# A nanobody against SCO1/2 from Thiohalomonas denitrificans

The target is protein SCO1/2 from Thiohalomonas denitrificans, possibly a single domain of it, and the binder is a 117-residue nanobody. Every structure and binding effect described here is computed, not measured.

Target sequence: MRTALATFLVLLTGVGMLWTATDGARAFTTEGARRLDIRESPRPVPALILQDHTGSRFGLERFRGSWVVLDFIYTRCADLCITAGNTLSEIRDGLPDKRLGRDVSLLSISFDPTHDQLPQLEYYARRYRAHADHWSIARTSEPDRLPALLDTFGVTVIPDGWGGYEHNAAMYVIDPGGRLVAIFDYDDPSAVLVFLEGRP

Starting nanobody: QVQLAESGGGLVQPGGSLRLSCSASGGITDRYYMGWYRQAPGKQRELVASISGGAKKYTNYADSVKGRFTISRDNVEKRVYLEMNNLKPEDTAVYYCNARRGASDYWGQGTQVTVSS

The predicted pose of the binder on its target:
């Protein structure tokens, strides 16, 4: 009786922790609907002032007239961000020279702007050989506006209790009109490249 | 090293159908995207269709072939297919299989497709 009760309580606690830690499981369950909704009803991307790894300051509107492939990062990320950075590197390397840094730009925005200052962004950029003429590694100088940006993209960020974060990593595509139009898996550069290949 | 071999080309009458197959050998993975290009005499090589490698397949088609051509991919057998229906004389070209990952870009030898009465 008491062993069975203790086992049940451990399972309940474990299920409760999974439910709390995996608010993203609900997100995964509805992820297909979210991606379809974005494709059918693109979302205007809100204004935000960024500073990239070279110290250059700009608003997101500088990308009007270009496609943007975007991910959200934090520089202390060891697993998901390594995969995402490699994916963006493969997308960069797969784009024709006539498009890269011309009508297609890459952008990585930190959701941890307190820790991710210029030295951290520059270190991240060196790791992936991100050159600012086609790939900006950026933080916002307006952290109070970051939640609105994340909400537009449907990004959930949860502290993991070990100094890092859990987040629903993805690759995002912004069209030349400044609207979020597509969401792809963070580990599938081929999907993004196929999408862009058909869109001048 | 990735090597690509096309098959299924030939002569067909207008309105006919062909199915091209491309077998890949070497280190093809789901990180590669694959496709079919074609080149008619005196013209530049143009995209016909492309397909992503991940679990969910994303495709792209040239406007001239939409609704008539279907690209598909088998990651286990390492093959990509192009089903061509309602063929027209302007589809006459050498068709090339292509595989790409990052800066890597591999091409097959090509297979001739001729649509003529």
């Amino acid at each position: 009786m008491r062993t069975a009760l203790a086992t049940f309580l451990v399972l309940l606690t474990g299920v409760g922790m999974l439910w709390t830690a995996t608010d993203g499981a609900r997100a995964f369950t509805t992820e297909g609907a979210r991606r379809l909704d974005i494709r059918e009803s693109p979302r205007p991307v809100p204004a935000l002032i960024l500073q990239d790894h070279t110290g250059s300051r700009f608003g997101l509107e500088r990308f009007r007239g270009s496609w943007v492939v975007l991910d959200f990062i934090y520089t202390r990320c060891a697993d998901l961000c390594i995969t995402a950075g490699n994916t963006l590197s493969e997308i960069r390397d797969g784009l024709p020279d006539k498009r890269l840094g011309r009508d297609v730009s890459l952008l990585s925005i930190s959701f941890d702007p307190t820790h991710d200052q210029l030295p951290q962004l520059e270190y991240y950029a060196r790791r992936y050989r991100a050159h600012a003429d086609h790939w900006s590694i950026a933080r916002t100088s307006e952290p109070d506006r970051l939640p609105a940006l994340l909400d537009t993209f449907g990004v959930t960020v949860i502290p993991d209790g070990w100094g890092g974060y859990e987040h629903n990593a993805a690759m995002y595509v912004i069209d030349p009109g400044g609207r979020l139009v597509a969401i792809f898996d963070y580990d599938d550069p081929s999907a993004v490249l196929v999408f862009l290949e058909g869109r001048p | 090293q990735v090597q690509l071999a096309e098959s299924g080309g030939g002569l067909v009458q207008p309105g006919g159908s062909l199915r091209l197959s491309c077998s890949a050998s070497g280190g093809i993975t789901d990180r590669y995207y694959m496709g079919w290009y074609r080149q008619a005499p005196g013209k530049q090589r143009e995209l016909v269709a492309s397909i992503s490698g991940g679990a969910k397949k994303y495709t792209n088609y040239a406007d001239s072939v939409k609704g008539r051509f279907t690209i598909s991919r088998d990651n286990v057998e390492k093959r990509v297919y192009l089903e061509m229906n309602n063929l027209k004389p302007e589809d006459t070209a050498v068709y090339y299989c292509n595989a790409r990952r990052g800066a890597s870009d591999y091409w097959g030898q090509g297979t001739q497709v001729t649509v003529s009465s």

Residues are numbered sequentially along each chain, not by an antibody scheme.

The nanobody sits against a largely helical surface with several acidic residues. Its Y33, in CDR1, rests on target S190, L193 and V194. In CDR2, S52 lies against target S190 and A191, the G53 backbone hydrogen-bonds to S190, and Y58 covers target F184 and A191. Binder R31 and R101 form salt bridges with target E90, while binder Y37, L47 and S50 gather around target E197.

Each mutant is built from the current lead, initially this design, and compared with it. All substitutions are in the nanobody.

## S50->L

The CDR2 substitution S50->L is predicted to stabilize the complex. Serine hydrogen-bonds to target E197, whereas leucine packs against both E197 and V194. Binder Y37 and L47 lose their contacts with E197, but framework N60 gains hydrogen bonds to the backbone of both target residues. Nonpolar packing and the new bonds apparently outweigh the losses, and this mutant becomes the current lead.

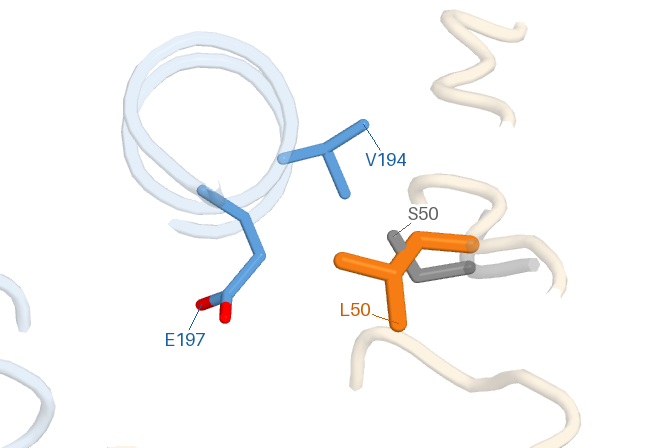
S50->L beside target V194 and E197, with the old side chain gray, the new one orange and target residues blue. Dashes in these pictures mark polar contacts in a single prediction; some don't hold up in repeat predictions, and the text doesn't count them.

## I51->Y and T59->V

With I51->Y and T59->V in CDR2, predicted binding is much weaker. Both original residues only graze target V194, and the mutant cannot be placed reliably on the target. Such slight contacts do not explain the loss, and neither substitution is kept.

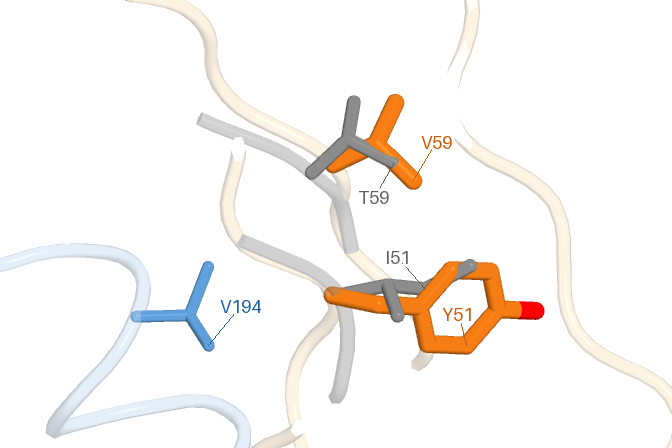
I51->Y and T59->V near target V194, with the mutant laid onto the earlier pose.

## G53->S

Predicted binding is stronger with G53->S in CDR2. Serine keeps the backbone hydrogen bond to target S190 and adds another through its hydroxyl. Elsewhere, binder Y37 regains its bond to target E197, and binder K56 and R100 form salt bridges with target D185 and E197, respectively. Binder R31 leaves target D187 and P189, and S52 leaves target A191. The added polar contacts plausibly account for the gain, and S53 is carried forward.

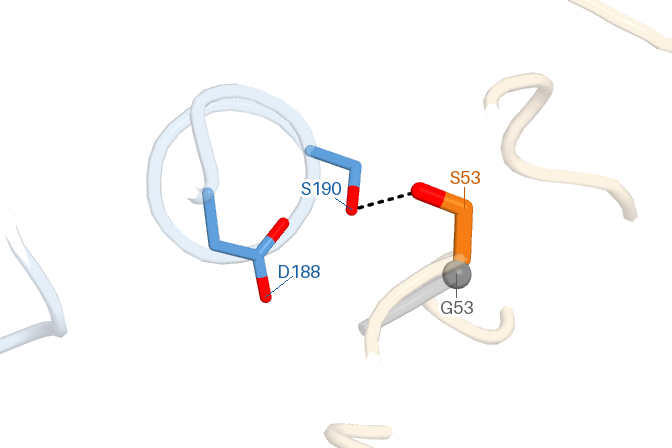
G53->S beside target D188 and S190.

## G102->P

In CDR3, G102->P is predicted to destabilize the complex greatly. Glycine skims target E90, D93 and G94, while proline presses on all three. Binder S52 regains target A191, but R101 loses its salt bridge to E90. The rigid ring may keep the loop from positioning that arginine, and glycine stays.

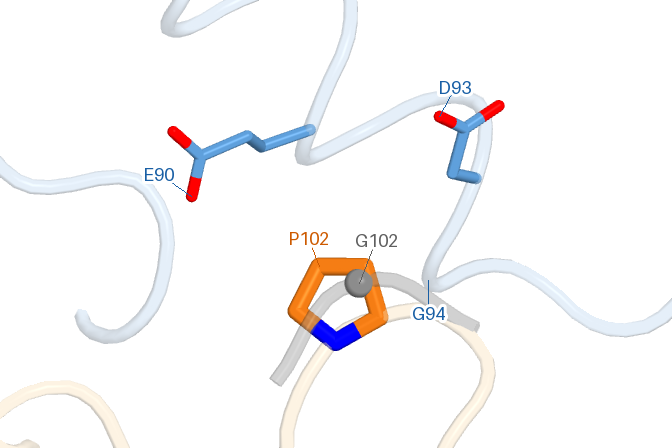
G102->P facing target E90, D93 and G94.

## A55->S and K56->P

Together, the CDR2 substitutions A55->S and K56->P are predicted to stabilize the complex. Alanine has no lasting contact, and serine only brushes target D185 and D188. Lysine pairs with D185 but also lies near the positive target R35. Proline gives up both attraction and repulsion, lightly touching target R26, D185 and D188. Charge relief or a stiffer loop could help, though the two substitutions cannot be separated. Both enter the current lead.

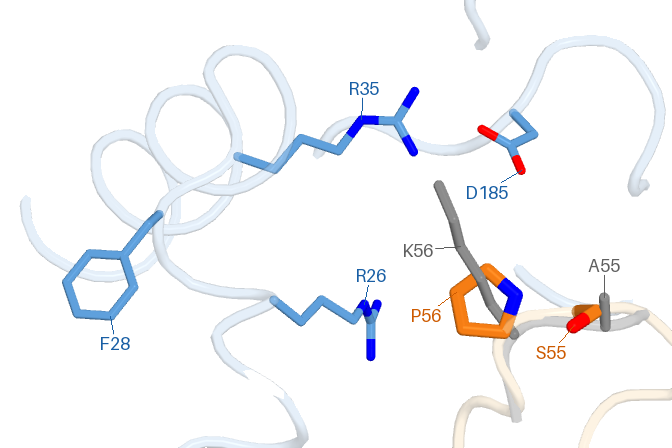
A55->S and K56->P near target R26, F28, R35 and D185.

## G54->N

G54->N, in CDR2, makes predicted binding weaker. Glycine is only just in contact with target D188 and S190, while asparagine lies against D188 without a new hydrogen bond. The loop may need glycine's small size or backbone freedom, and the current lead is unchanged.

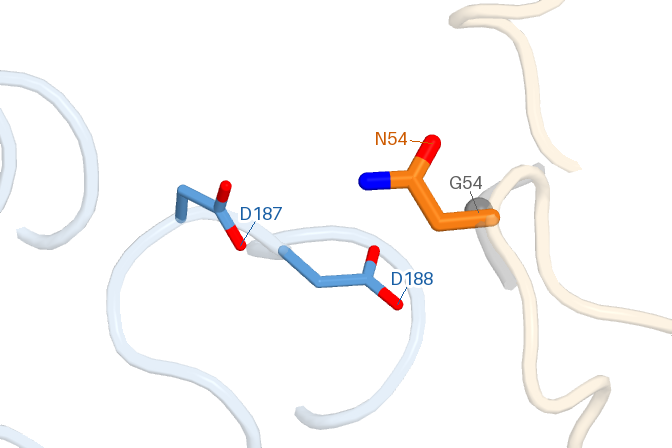
G54->N beside target D187 and D188.

## R31->K and R101->P

Combining R31->K in CDR1 with R101->P in CDR3 is predicted to destabilize the complex severely. In the current lead, R31 scarcely reaches target E90 and R101 supplies the salt bridge. In the mutant, K31 takes over the bridge, P101 makes no stable contact, and S52 regains target A191. A bridge to E90 thus seems insufficient in itself, although the responsible substitution is unknown. Both arginines remain.

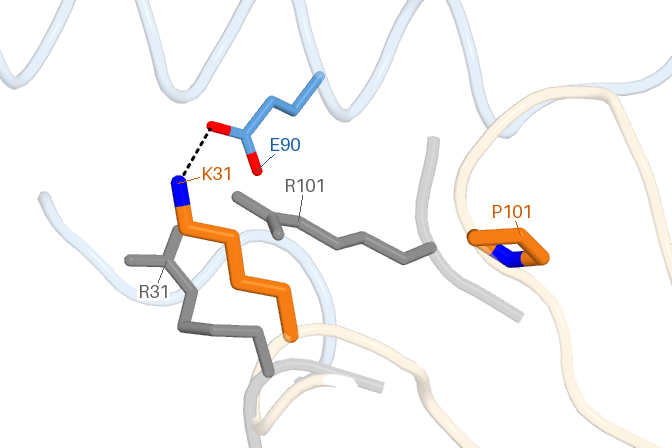
R31->K and R101->P around target E90.

## S55->L and Y58->R

Predicted binding is far weaker for the CDR2 pair S55->L and Y58->R. Serine lies at the margin of target D185 and D188, and tyrosine covers target F184 and A191. The mutant has no dependable binding geometry. Putting a charge on that nonpolar patch, or leucine beside two carboxylates, could be costly. The pair is dropped.

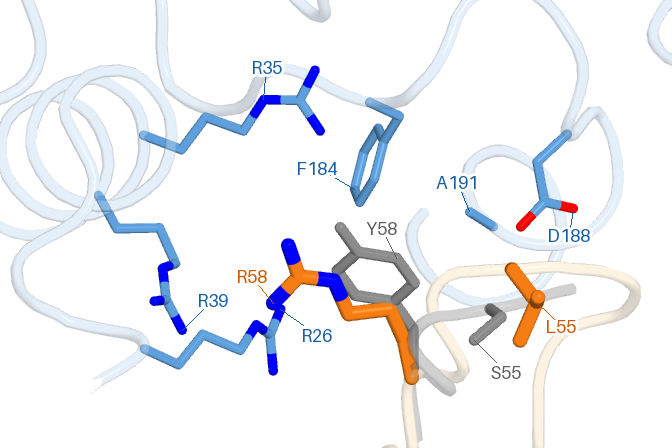
S55->L and Y58->R near target R35, F184, D188 and A191, with the mutant laid onto the earlier pose.

## S52->Y

S52->Y, in CDR2, is predicted to destabilize the complex sharply. Serine sits directly against target S190, and no convincing arrangement emerges for the mutant. An aromatic ring probably cannot fit so close to the helix, and serine is retained.

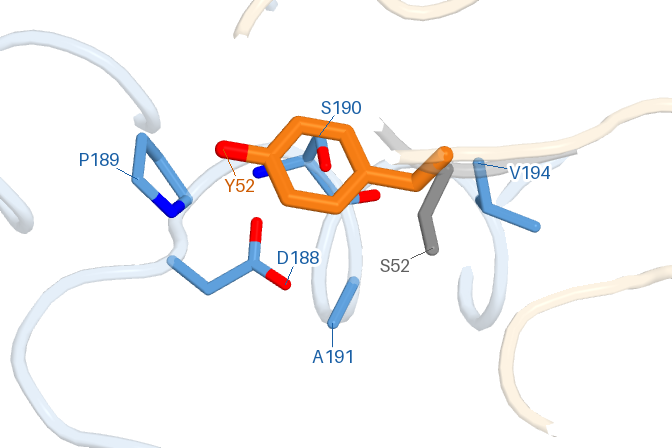
S52->Y near target S190, A191 and V194, with the mutant laid onto the earlier pose.

## Y33->H and T59->L

For Y33->H in CDR1 with T59->L in CDR2, predicted binding is much weaker. The nanobody adopts a different pose. Histidine keeps tyrosine's contacts with target S190 and V194, trades L193 for A191, and hydrogen-bonds to target D188. Position 59, formerly at the edge of V194, makes a backbone hydrogen bond to target R199. These bonds apparently fail to compensate for the displaced interface, and neither substitution is adopted.

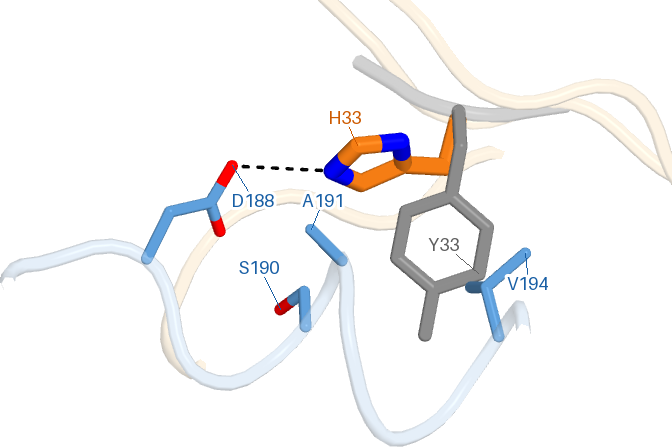
Y33->H near target D188, S190, A191 and V194, with the old binder laid onto the new pose.

## S52->A and A103->S

The pairing of S52->A in CDR2 and A103->S in CDR3 is predicted to destabilize the complex. Position 52 still rests on target S190, and position 103 still grazes target D93. The contacts offer no explanation, and the current lead stands.

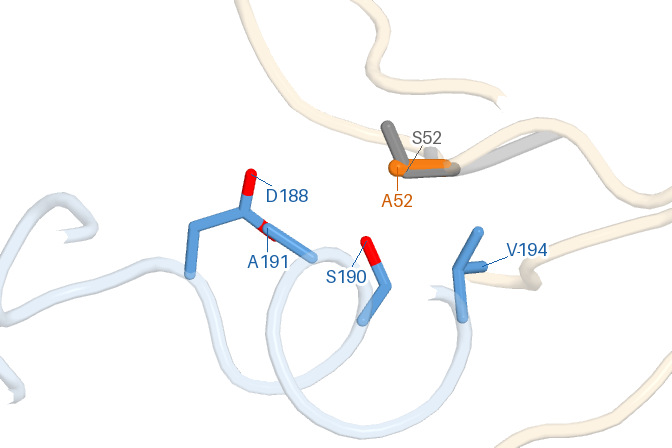
S52->A beside target D188, S190, A191 and V194.

## S52->N and G102->L

S52->N in CDR2 and G102->L in CDR3 together make predicted binding far weaker. Asparagine keeps the contact with target S190, adds A191 and hydrogen-bonds to target D188. Leucine leans on target E90, replacing glycine's light contact with E90, D93 and G94. Either larger side chain might strain the fit despite the added contacts, and both are set aside.

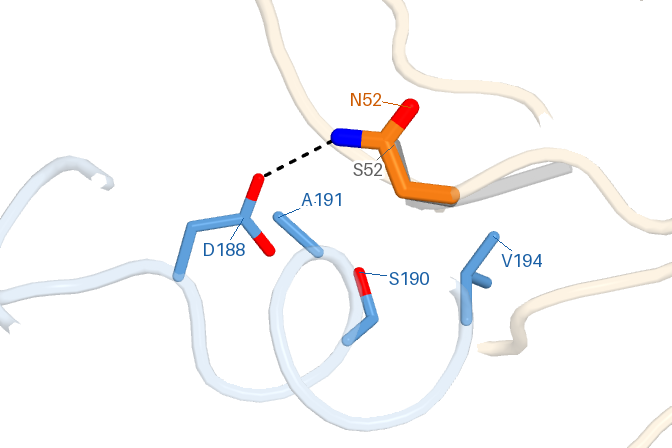
S52->N among target D188, S190, A191 and V194.

## G102->K

Predicted binding is weaker with G102->K in CDR3. Lysine might seem suited to the acidic target E90 and D93, which glycine only skirts, yet it lies against E90 without forming a salt bridge. Its bulk apparently brings no electrostatic return, so glycine is kept.

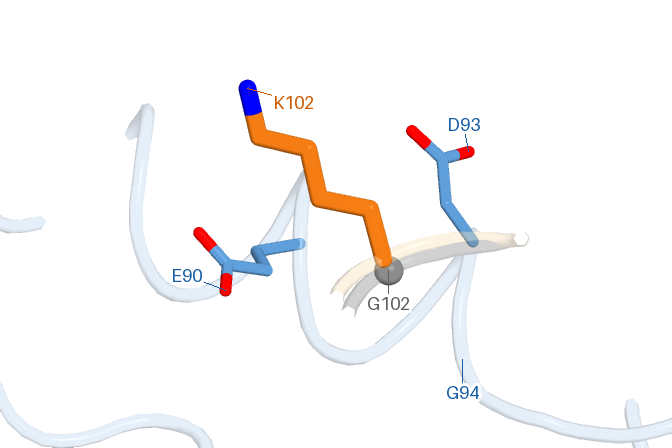
G102->K facing target E90, D93 and G94.

## S52->T

The conservative CDR2 substitution S52->T is predicted to destabilize the complex. The extra methyl group extends contact from target S190 to A191 and V194, but binder R101 loses its salt bridge to target E90. Even this small addition may shift how the nanobody sits. Serine remains in the current lead.

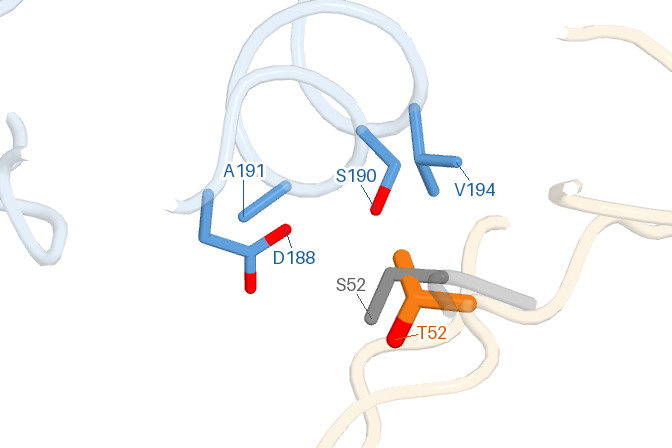
S52->T beside target D188, S190, A191 and V194.

## G102->N

With G102->N in CDR3, predicted binding is weaker. Asparagine rests on target E90 and no longer skims D93 and G94 as glycine does. Rigid, charged and neutral polar replacements have each fared worse, suggesting that this position needs glycine's compactness or flexibility. The substitution is discarded.

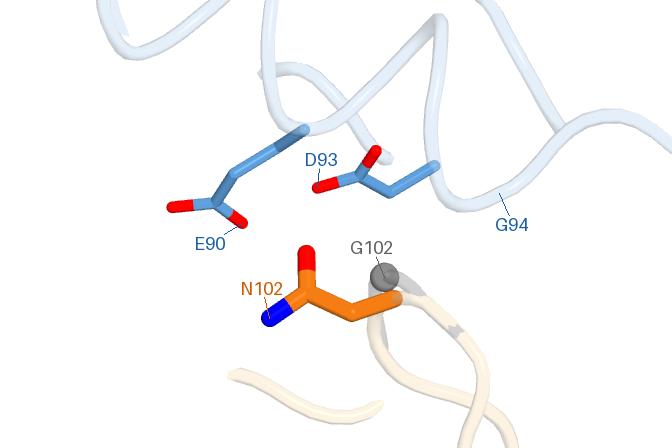
G102->N facing target E90, D93 and G94.

## Y33->L and S53->G

Y33->L in CDR1, combined with the reversion S53->G in CDR2, is predicted to stabilize the complex. Leucine keeps tyrosine's packing on target S190 and L193 but releases V194, as do binder L50 and N60. Glycine retains only the backbone bond to S190, and binder Y37 loses its bond to target E197.

Meanwhile, binder R31 returns to target P189 and the D187 backbone, and gains a hydrogen bond to target T87. Its fuller engagement may outweigh the losses, but neither substitution can be credited alone. Both are kept.

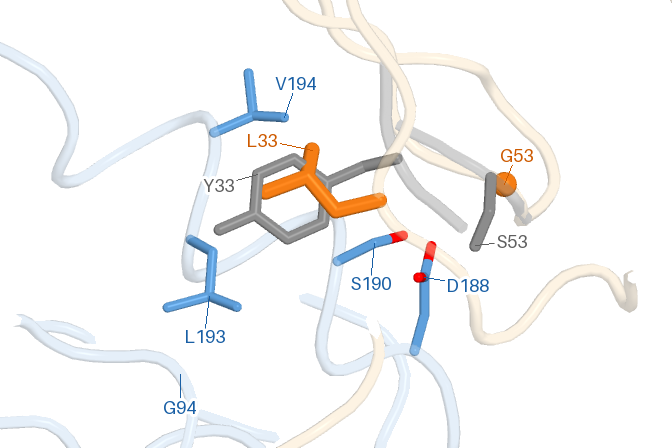
Y33->L and S53->G near target D188, S190, L193 and V194.

## What the target favors

This last mutant is the best design overall. It differs from the start by Y33->L, S50->L, A55->S and K56->P. Its interface is modelled with confidence, and its predicted binding is much stronger than that of the starting nanobody.

Final nanobody: QVQLAESGGGLVQPGGSLRLSCSASGGITDRYLMGWYRQAPGKQRELVALISGGSPKYTNYADSVKGRFTISRDNVEKRVYLEMNNLKPEDTAVYYCNARRGASDYWGQGTQVTVSS

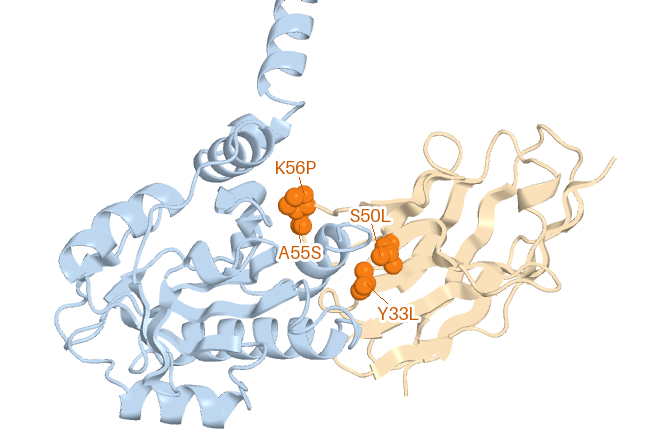
The whole final complex, with the target pale blue, the binder pale orange and side chains that differ from the start as orange spheres.

The predictions favor nonpolar packing along the target helix that bears S190. Binder L33 covers target S190 and L193, while the aromatic Y58 covers target F184, A191 and V194. Just beyond, binder L47 and L50 pack against target E197, and the amide of N60 bonds to the backbone of V194 and E197.

At target E90, the favored partners are binder R31 and R101, with R31 also reaching target T87, D187 and P189. Where the loops approach closely, small residues fare best: serine at binder position 52, glycine at 54 and 102, and glycine or serine at 53, whose backbone bonds to target S190. Binder S55 and P56 are favored as a pair at the edge of the site.

The predictions argue against enlarging binder positions 52, 54 and 102, even when that adds contacts. They also disfavor proline in place of R101 or G102 and a charge in place of Y58, although the evidence at 58 and 101 comes only from paired substitutions.